Target, a DUF4158 domain-containing protein from Actinomycetota: MIACWTLIEADWTLLGNKTGPRRLGFALSLKFFELEARFPRHAGEIPQAAVEYVASQVKADAGMLASYRFSGRTFEYHRAQIRRASGFRERPLCSTLAN

Starting nanobody: QVQLVESGGGLVQAGGSLRLSCAVSGRIPSDYFMGWFRQAPGKEREFVATILWNLDFPLYADSVKGRFTISRDTAKNMVFLQMNSLKIEDTALYYCAVISQISDDDEELLRRVLYWGQGTQVTVSS

Here is the predicted structure of the unmutated complex.
Amino acid sequence: MIACWTLIEADWTLLGNKTGPRRLGFALSLKFFELEARFPRHAGEIPQAAVEYVASQVKADAGMLASYRFSGRTFEYHRAQIRRASGFRERPLCSTLAN
Amino acid sequence: QVQLVESGGGLVQAGGSLRLSCAVSGRIPSDYFMGWFRQAPGKEREFVATILWNLDFPLYADSVKGRFTISRDTAKNMVFLQMNSLKIEDTALYYCAVISQISDDDEELLRRVLYWGQGTQVTVSS
Repeated sequence: MIACWTLIEADWTLLGNKTGPRRLGFALSLKFFELEARFPRHAGEIPQAAVEYVASQVKADAGMLASYRFSGRTFEYHRAQIRRASGFRERPLCSTLAN
Repeated sequence: QVQLVESGGGLVQAGGSLRLSCAVSGRIPSDYFMGWFRQAPGKEREFVATILWNLDFPLYADSVKGRFTISRDTAKNMVFLQMNSLKIEDTALYYCAVISQISDDDEELLRRVLYWGQGTQVTVSS
């Protein structure tokens, strides 16, 4: 399952200019959506090992997730961006596409 | 640099409609936001509406939902604010803005504005 949390080239493009908690929260929401076909409602839905793995990839402190809300204006825009990206033709990826 | 020029402000009766335009000179990166803000005399500048430049995804302040519509025309490099059912409380100087990153906190959102227009006055009379 660790491979399903690995950021690929298209994911890095989507991350764009996001920084800090926004960058970590967006990356986690993106990979969670690929796995679960829904968005997290809070940080507790995301396995801690996945949080740590994604944080290391984006060079963020995993504790920054506490500063990211899974609600509000920021999250509404993040979900819209992720949904738009998921509407593109998908490339072969890990088991998230089979779920 | 980006320059923003608002137009379309004026005097209108309560219940009336007005359409604001914002002409953008320069390139807006696709992951940036455009927004409308307003400032009444003696009050703080407040958020009205934002739109994601590359997705046409608008969000609104609660006070204007259902009455105002933000839109953009990326081919013409323009942003619009259609204001319907105007109230006296809508009287303000309206600013177009370019925002690099969205925020839930309005004070932080204002700090994320990269470019402001000069503003266009909207005055709603009874």

The site combines a helical stretch of the target (R73, T74, E76, Y77, A80, Q81, R84) with nearby loops (G16 to T19, R69, S71, G72) and R22 on another helix. The nanobody's CDR2 lies along the helical stretch, while CDR3 reaches toward N17, R22, R69 and R73. Residues are numbered sequentially along each chain, without an antibody scheme.

All structures and outcomes here are computed, and none comes from an assay. Each mutant is compared with the parent sequence, meaning the best design so far.

Does predicted binding rise after D104Y?

Result: No, it falls sharply. The binder's D104 forms a salt bridge with target R69 and hydrogen bonds to R73 and T74. Tyrosine removes the charge and adds bulk, but the mutant cannot be placed reliably on the target, so the cause is uncertain.

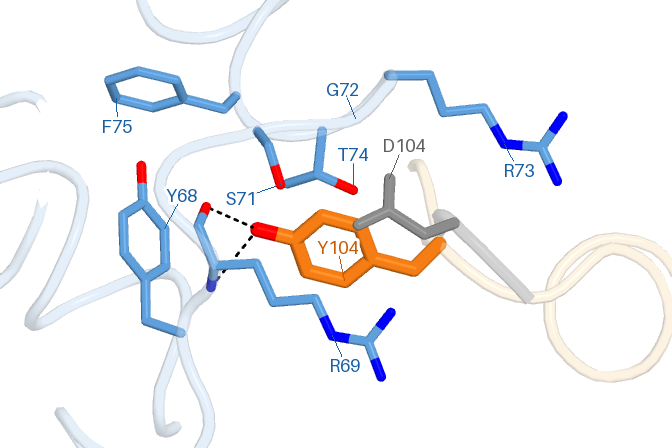
D104Y near target R69, R73 and T74, with the old side chain gray, the new one orange and target residues blue. Throughout, dashed lines are the polar contacts of just the one model drawn; a bond that most other predictions lack is treated as absent in the text.

Would swapping the parent sequence for the F33Y mutant improve the design?

Result: Yes, a predicted improvement, and F33Y is carried forward. Both rings rest against target Y77. The added hydroxyl finds no new partner, so the contacts leave the gain unexplained.

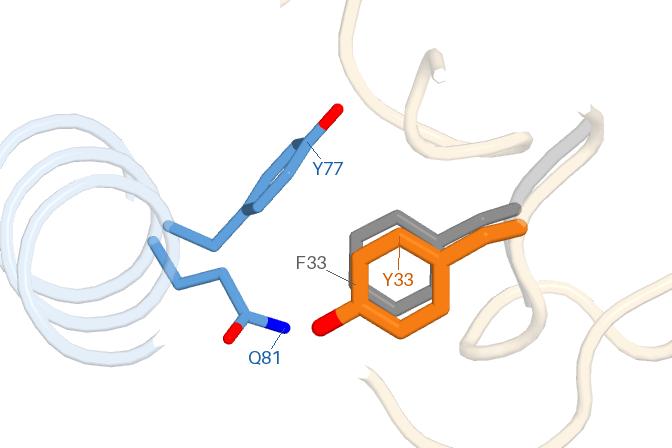
F33Y with target Y77 and Q81.

Would N54D+F57V+Q101E bind better or worse than the parent sequence?

Result: Much worse, by prediction. The binder's E101 gains a salt bridge to target R22, but its E108 loses one. Position 54 lets go of target R84, and the smaller V57 no longer reaches E76. These CDR2 losses may outweigh anything E101 offers.

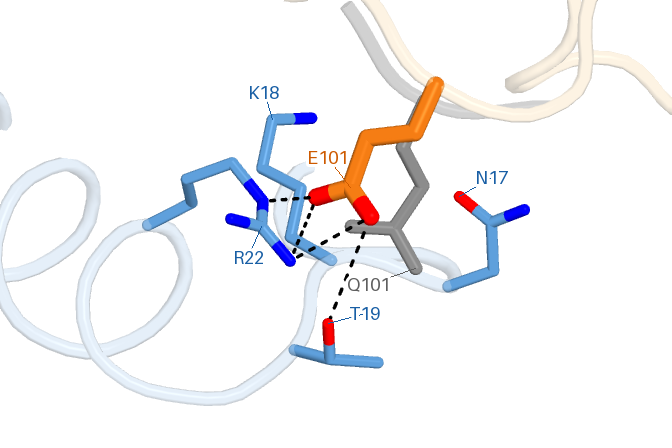
Q101E with target N17, T19 and R22.

Is the interaction likely to be reinforced by F57I?

Result: No, it is likely undermined. Isoleucine still touches target Y77 and A80 and picks up Q81, but gives up E76. A flat ring seems to cover this helix face better than a branched side chain.

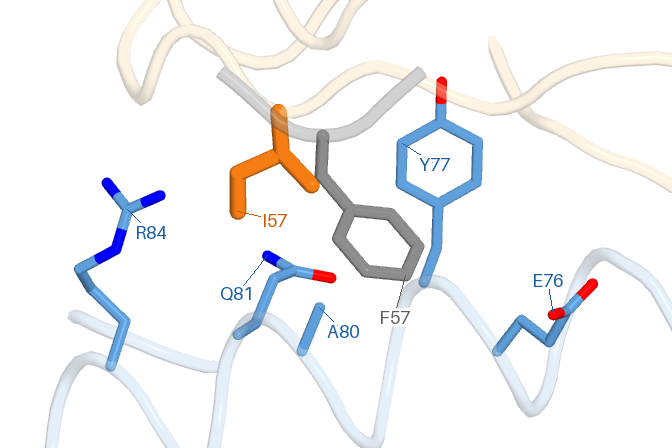
F57I with target E76, Y77, A80 and Q81.

Does computed binding go up with Y33I+I51Y+Q101N?

Result: No, it drops steeply. The binder's I33 keeps contact with target Y77, as does the backbone at 51. The shorter N101 hydrogen bonds to target R22 instead of N17, and the binder's E108 loses its bridge to R22. No one substitution can be singled out.

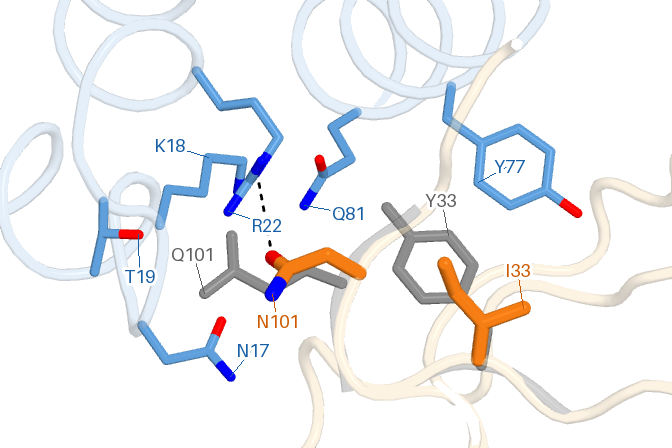
Q101N and Y33I with target N17, R22 and Y77.

Would Y33F+L52P+Q101E be a step up from the parent sequence?

Result: Yes, the prediction improves, and all three are kept, returning position 33 to phenylalanine. The binder's E101 trades glutamine's bond to target N17 for a salt bridge with R22, hydrogen bonds to T19 and contact with K18. P52 stays against target Y77, though binder residues 50 and 51 lose their hydrogen bonds to it. An acid suits this basic patch, but Q101E also appeared in a losing mutant and cannot take sole credit.

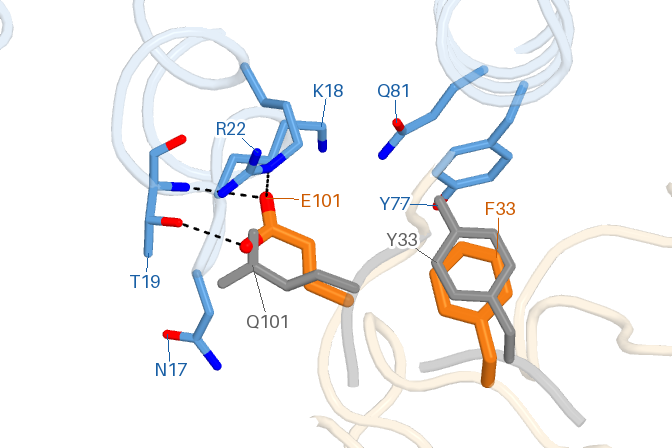
Q101E and Y33F with target K18, T19, R22 and Y77.

How would P29S+S30N+N54D bind compared with the parent sequence?

Result: Better in the prediction, and this mutant becomes the parent sequence. The binder's D54 keeps the backbone hydrogen bond to target R84 and adds a salt bridge. Positions 29 and 30 make no lasting contact before or after. The bridge is a plausible source of the gain, although D54 did not form it in the earlier mutant containing V57.

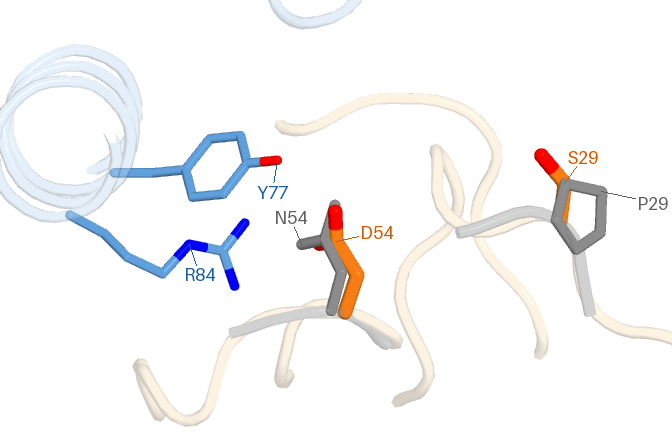
N54D and P29S, with target Y77 and R84.

Is F57L+L59F+D104M likely to strengthen the interaction?

Result: No, it is likely left much as it is. Methionine at 104 gives up the salt bridge and T74 hydrogen bonds but lies against target R69 and G72. L57 holds target E76 and Y77, and F59 spreads from R73 onto both. The extra packing may offset the lost polar contacts.

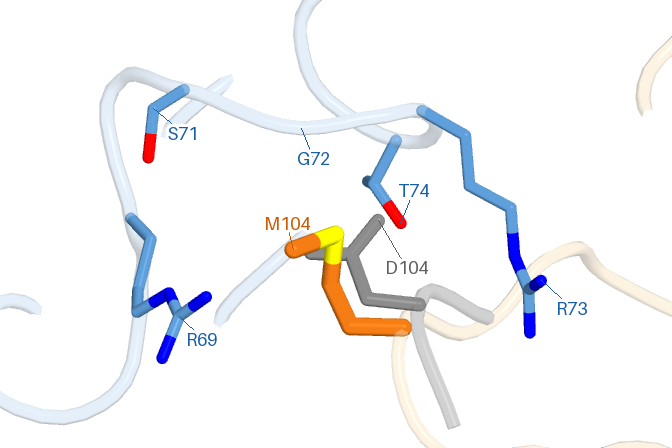
D104M with target R69, G72, R73 and T74.

Does predicted binding increase after F57I+E101H+D104S?

Result: No, it falls a long way. H101 loses the bonds to target T19 and the R22 bridge, S104 loses the R69 bridge, and I57 again misses E76. Removing two acids from a basic surface probably compounds the poorer fit at 57.

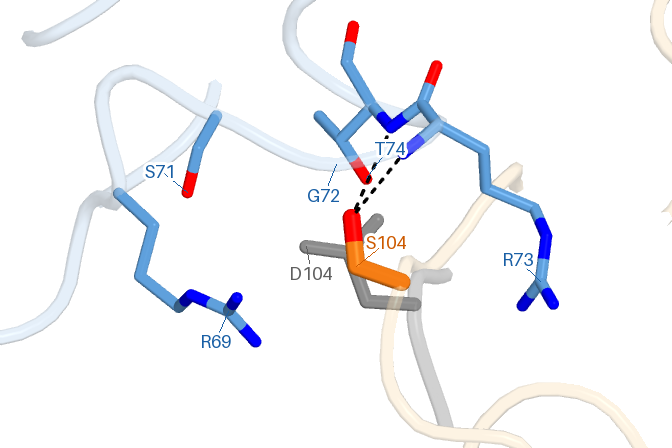
D104S with target R69, G72, R73 and T74.

Would switching to Y32M+F33L+D54E improve the design?

Result: No, the predicted change is lateral. The longer E54 preserves the bridge to target R84 and adds hydrogen bonds to Y77 and Q81. Meanwhile L33 loses Y77, and M32 drops a faint contact with target N17. Gains and losses may cancel.

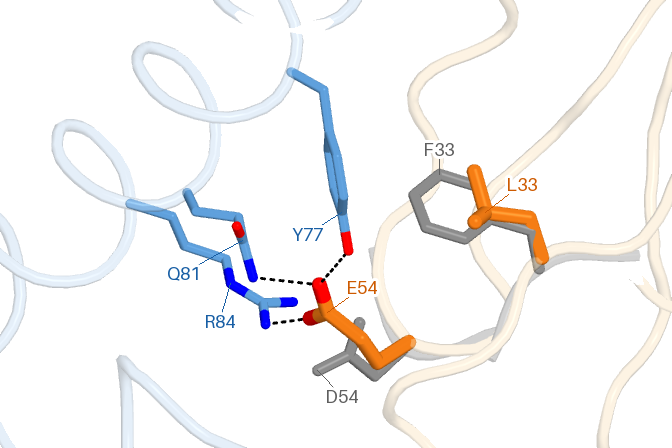
D54E and F33L with target Y77, Q81 and R84.

Would D54G+F57E+S100N bind more or less tightly than the parent sequence?

Result: Less tightly, as modelled. Glycine abandons target R84, and E57 retains only A80, with a charge that seems ill suited to the neighbourhood of target E76. N100 adds a hydrogen bond to target N17, while the binder's D104 loses its R69 bridge.

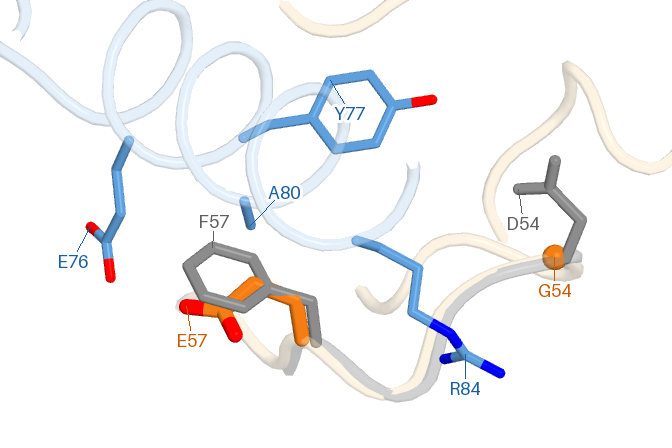
F57E and D54G with target E76, Y77, A80 and R84.

Is F57I likely to reinforce the interaction in the current parent sequence?

Result: No, it likely weakens it again. Isoleucine now touches only target A80, losing E76 and Y77, and the binder's D104 loses its bridge to R69. Two isolated comparisons now favor phenylalanine over isoleucine here.

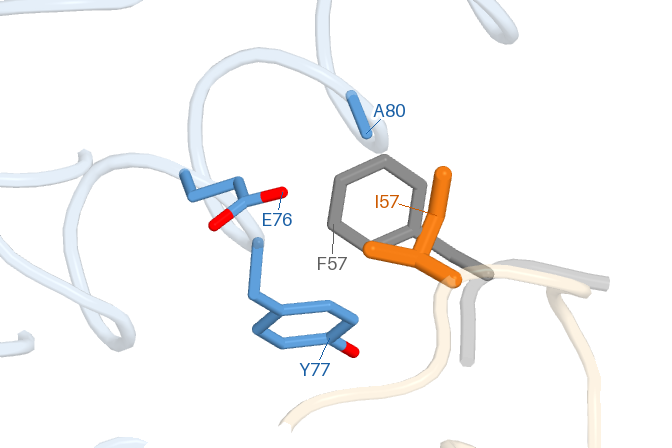
F57I with target E76, Y77 and A80.

Does R112E raise computed binding?

Result: No, it stays flat. The binder's R112 sits near target R22, two positive charges together. Glutamate removes that pairing but only grazes R22 and forms no salt bridge, which may be why little changes.

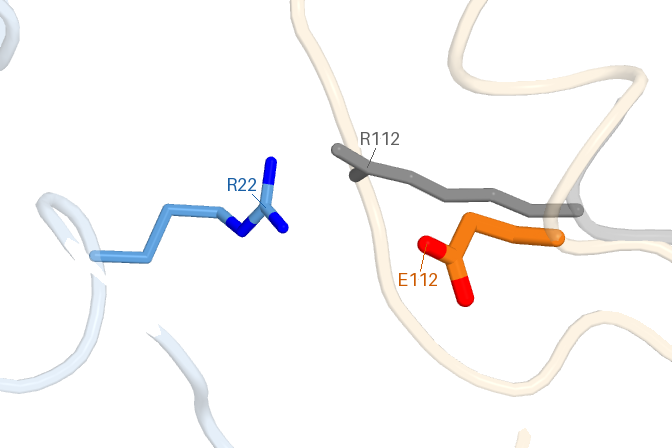
R112E with target R22.

Would adopting D106G be an improvement?

Result: No, a predicted setback. The binder's D106 forms a salt bridge with target R73, whereas glycine makes no stable contact. With nothing else substituted, this suggests the bridge matters, though glycine may also loosen CDR3.

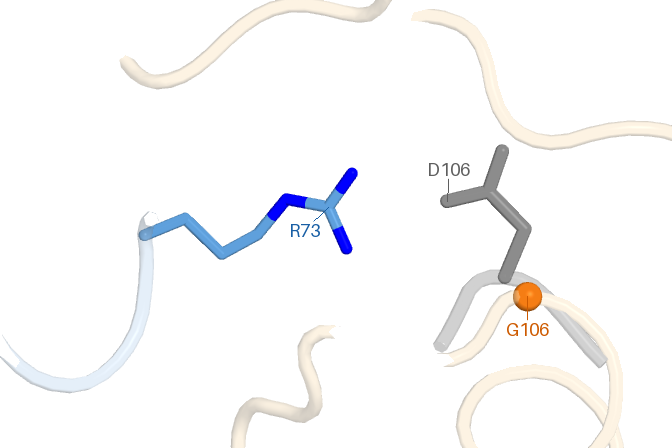
D106G with target R73.

Would F57L+D104Y+R112F bind better or worse than the parent sequence?

Result: Neither, as predicted binding is about the same. Y104 lies against target R69 and hydrogen bonds to the S67 backbone, L57 keeps E76 and Y77, and F112 settles against R22, which also regains a bridge from the binder's E108. D104Y did badly alone in the starting design, so its effect appears to depend on the surrounding sequence.

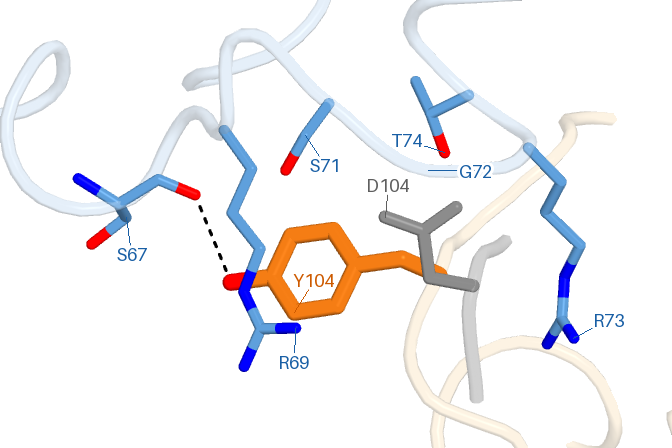
D104Y with target S67, R69, R73 and T74.

Is the interaction likely to be strengthened by D31E+D106W+R112K?

Result: No, it is likely much weakened. E31 adds a hydrogen bond to target N17, and K112 leaves a positive charge beside R22. Tryptophan at 106 touches target R73 but cannot replace the salt bridge, and the binder's S100 and S103 lose backbone hydrogen bonds to N17 and R73. Losing D106 is a reasonable suspect, given the glycine result.

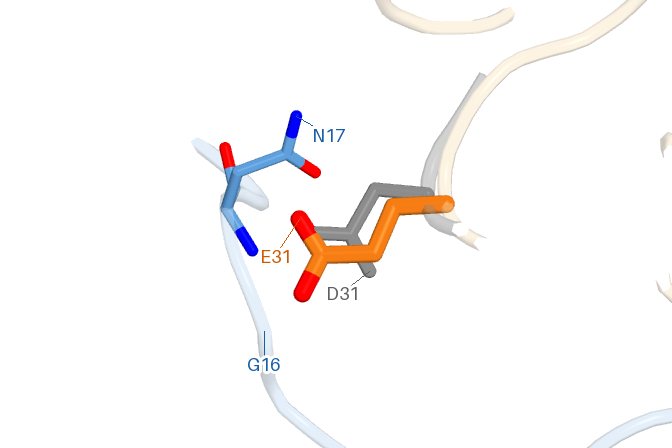
D31E with target G16 and N17.

The best design overall carries P29S+S30N+L52P+N54D+Q101E. It is predicted to bind far better than the starting nanobody, and its interface is modelled with confidence.

Final sequence: QVQLVESGGGLVQAGGSLRLSCAVSGRISNDYFMGWFRQAPGKEREFVATIPWDLDFPLYADSVKGRFTISRDTAKNMVFLQMNSLKIEDTALYYCAVISEISDDDEELLRRVLYWGQGTQVTVSS

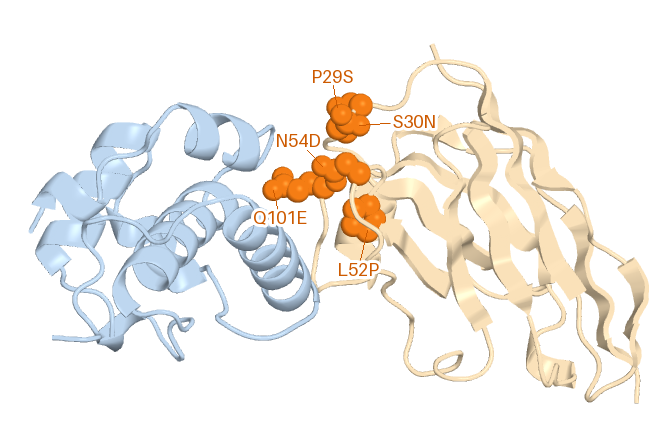
The final complex, with the target pale blue, the binder pale orange and side chains that differ from the start as orange spheres.

For this target, the predictions favor a hydrophobic patch flanked by acids. The binder's F33, P52, L55 and F57 surround target Y77, while F47, L59 and I102 pack against R73. Phenylalanine is the best-supported choice at 57. Leucine, which also reaches target E76, is tolerated in combination, but every mutant with isoleucine, valine or glutamate there fares worse.

Around that patch, the favored design pairs acids with target arginines: D54 with R84 (glutamate also makes this bridge), E101 with R22, D104 with R69 and D106 with R73. The case for D106 is the most direct, while D104 can give way to methionine or tyrosine alongside other substitutions. Reversing the charge at 112 brings no predicted benefit. The changes to avoid are those that pull position 57 off the helix, remove the acid at 106, or strip several charged contacts at once.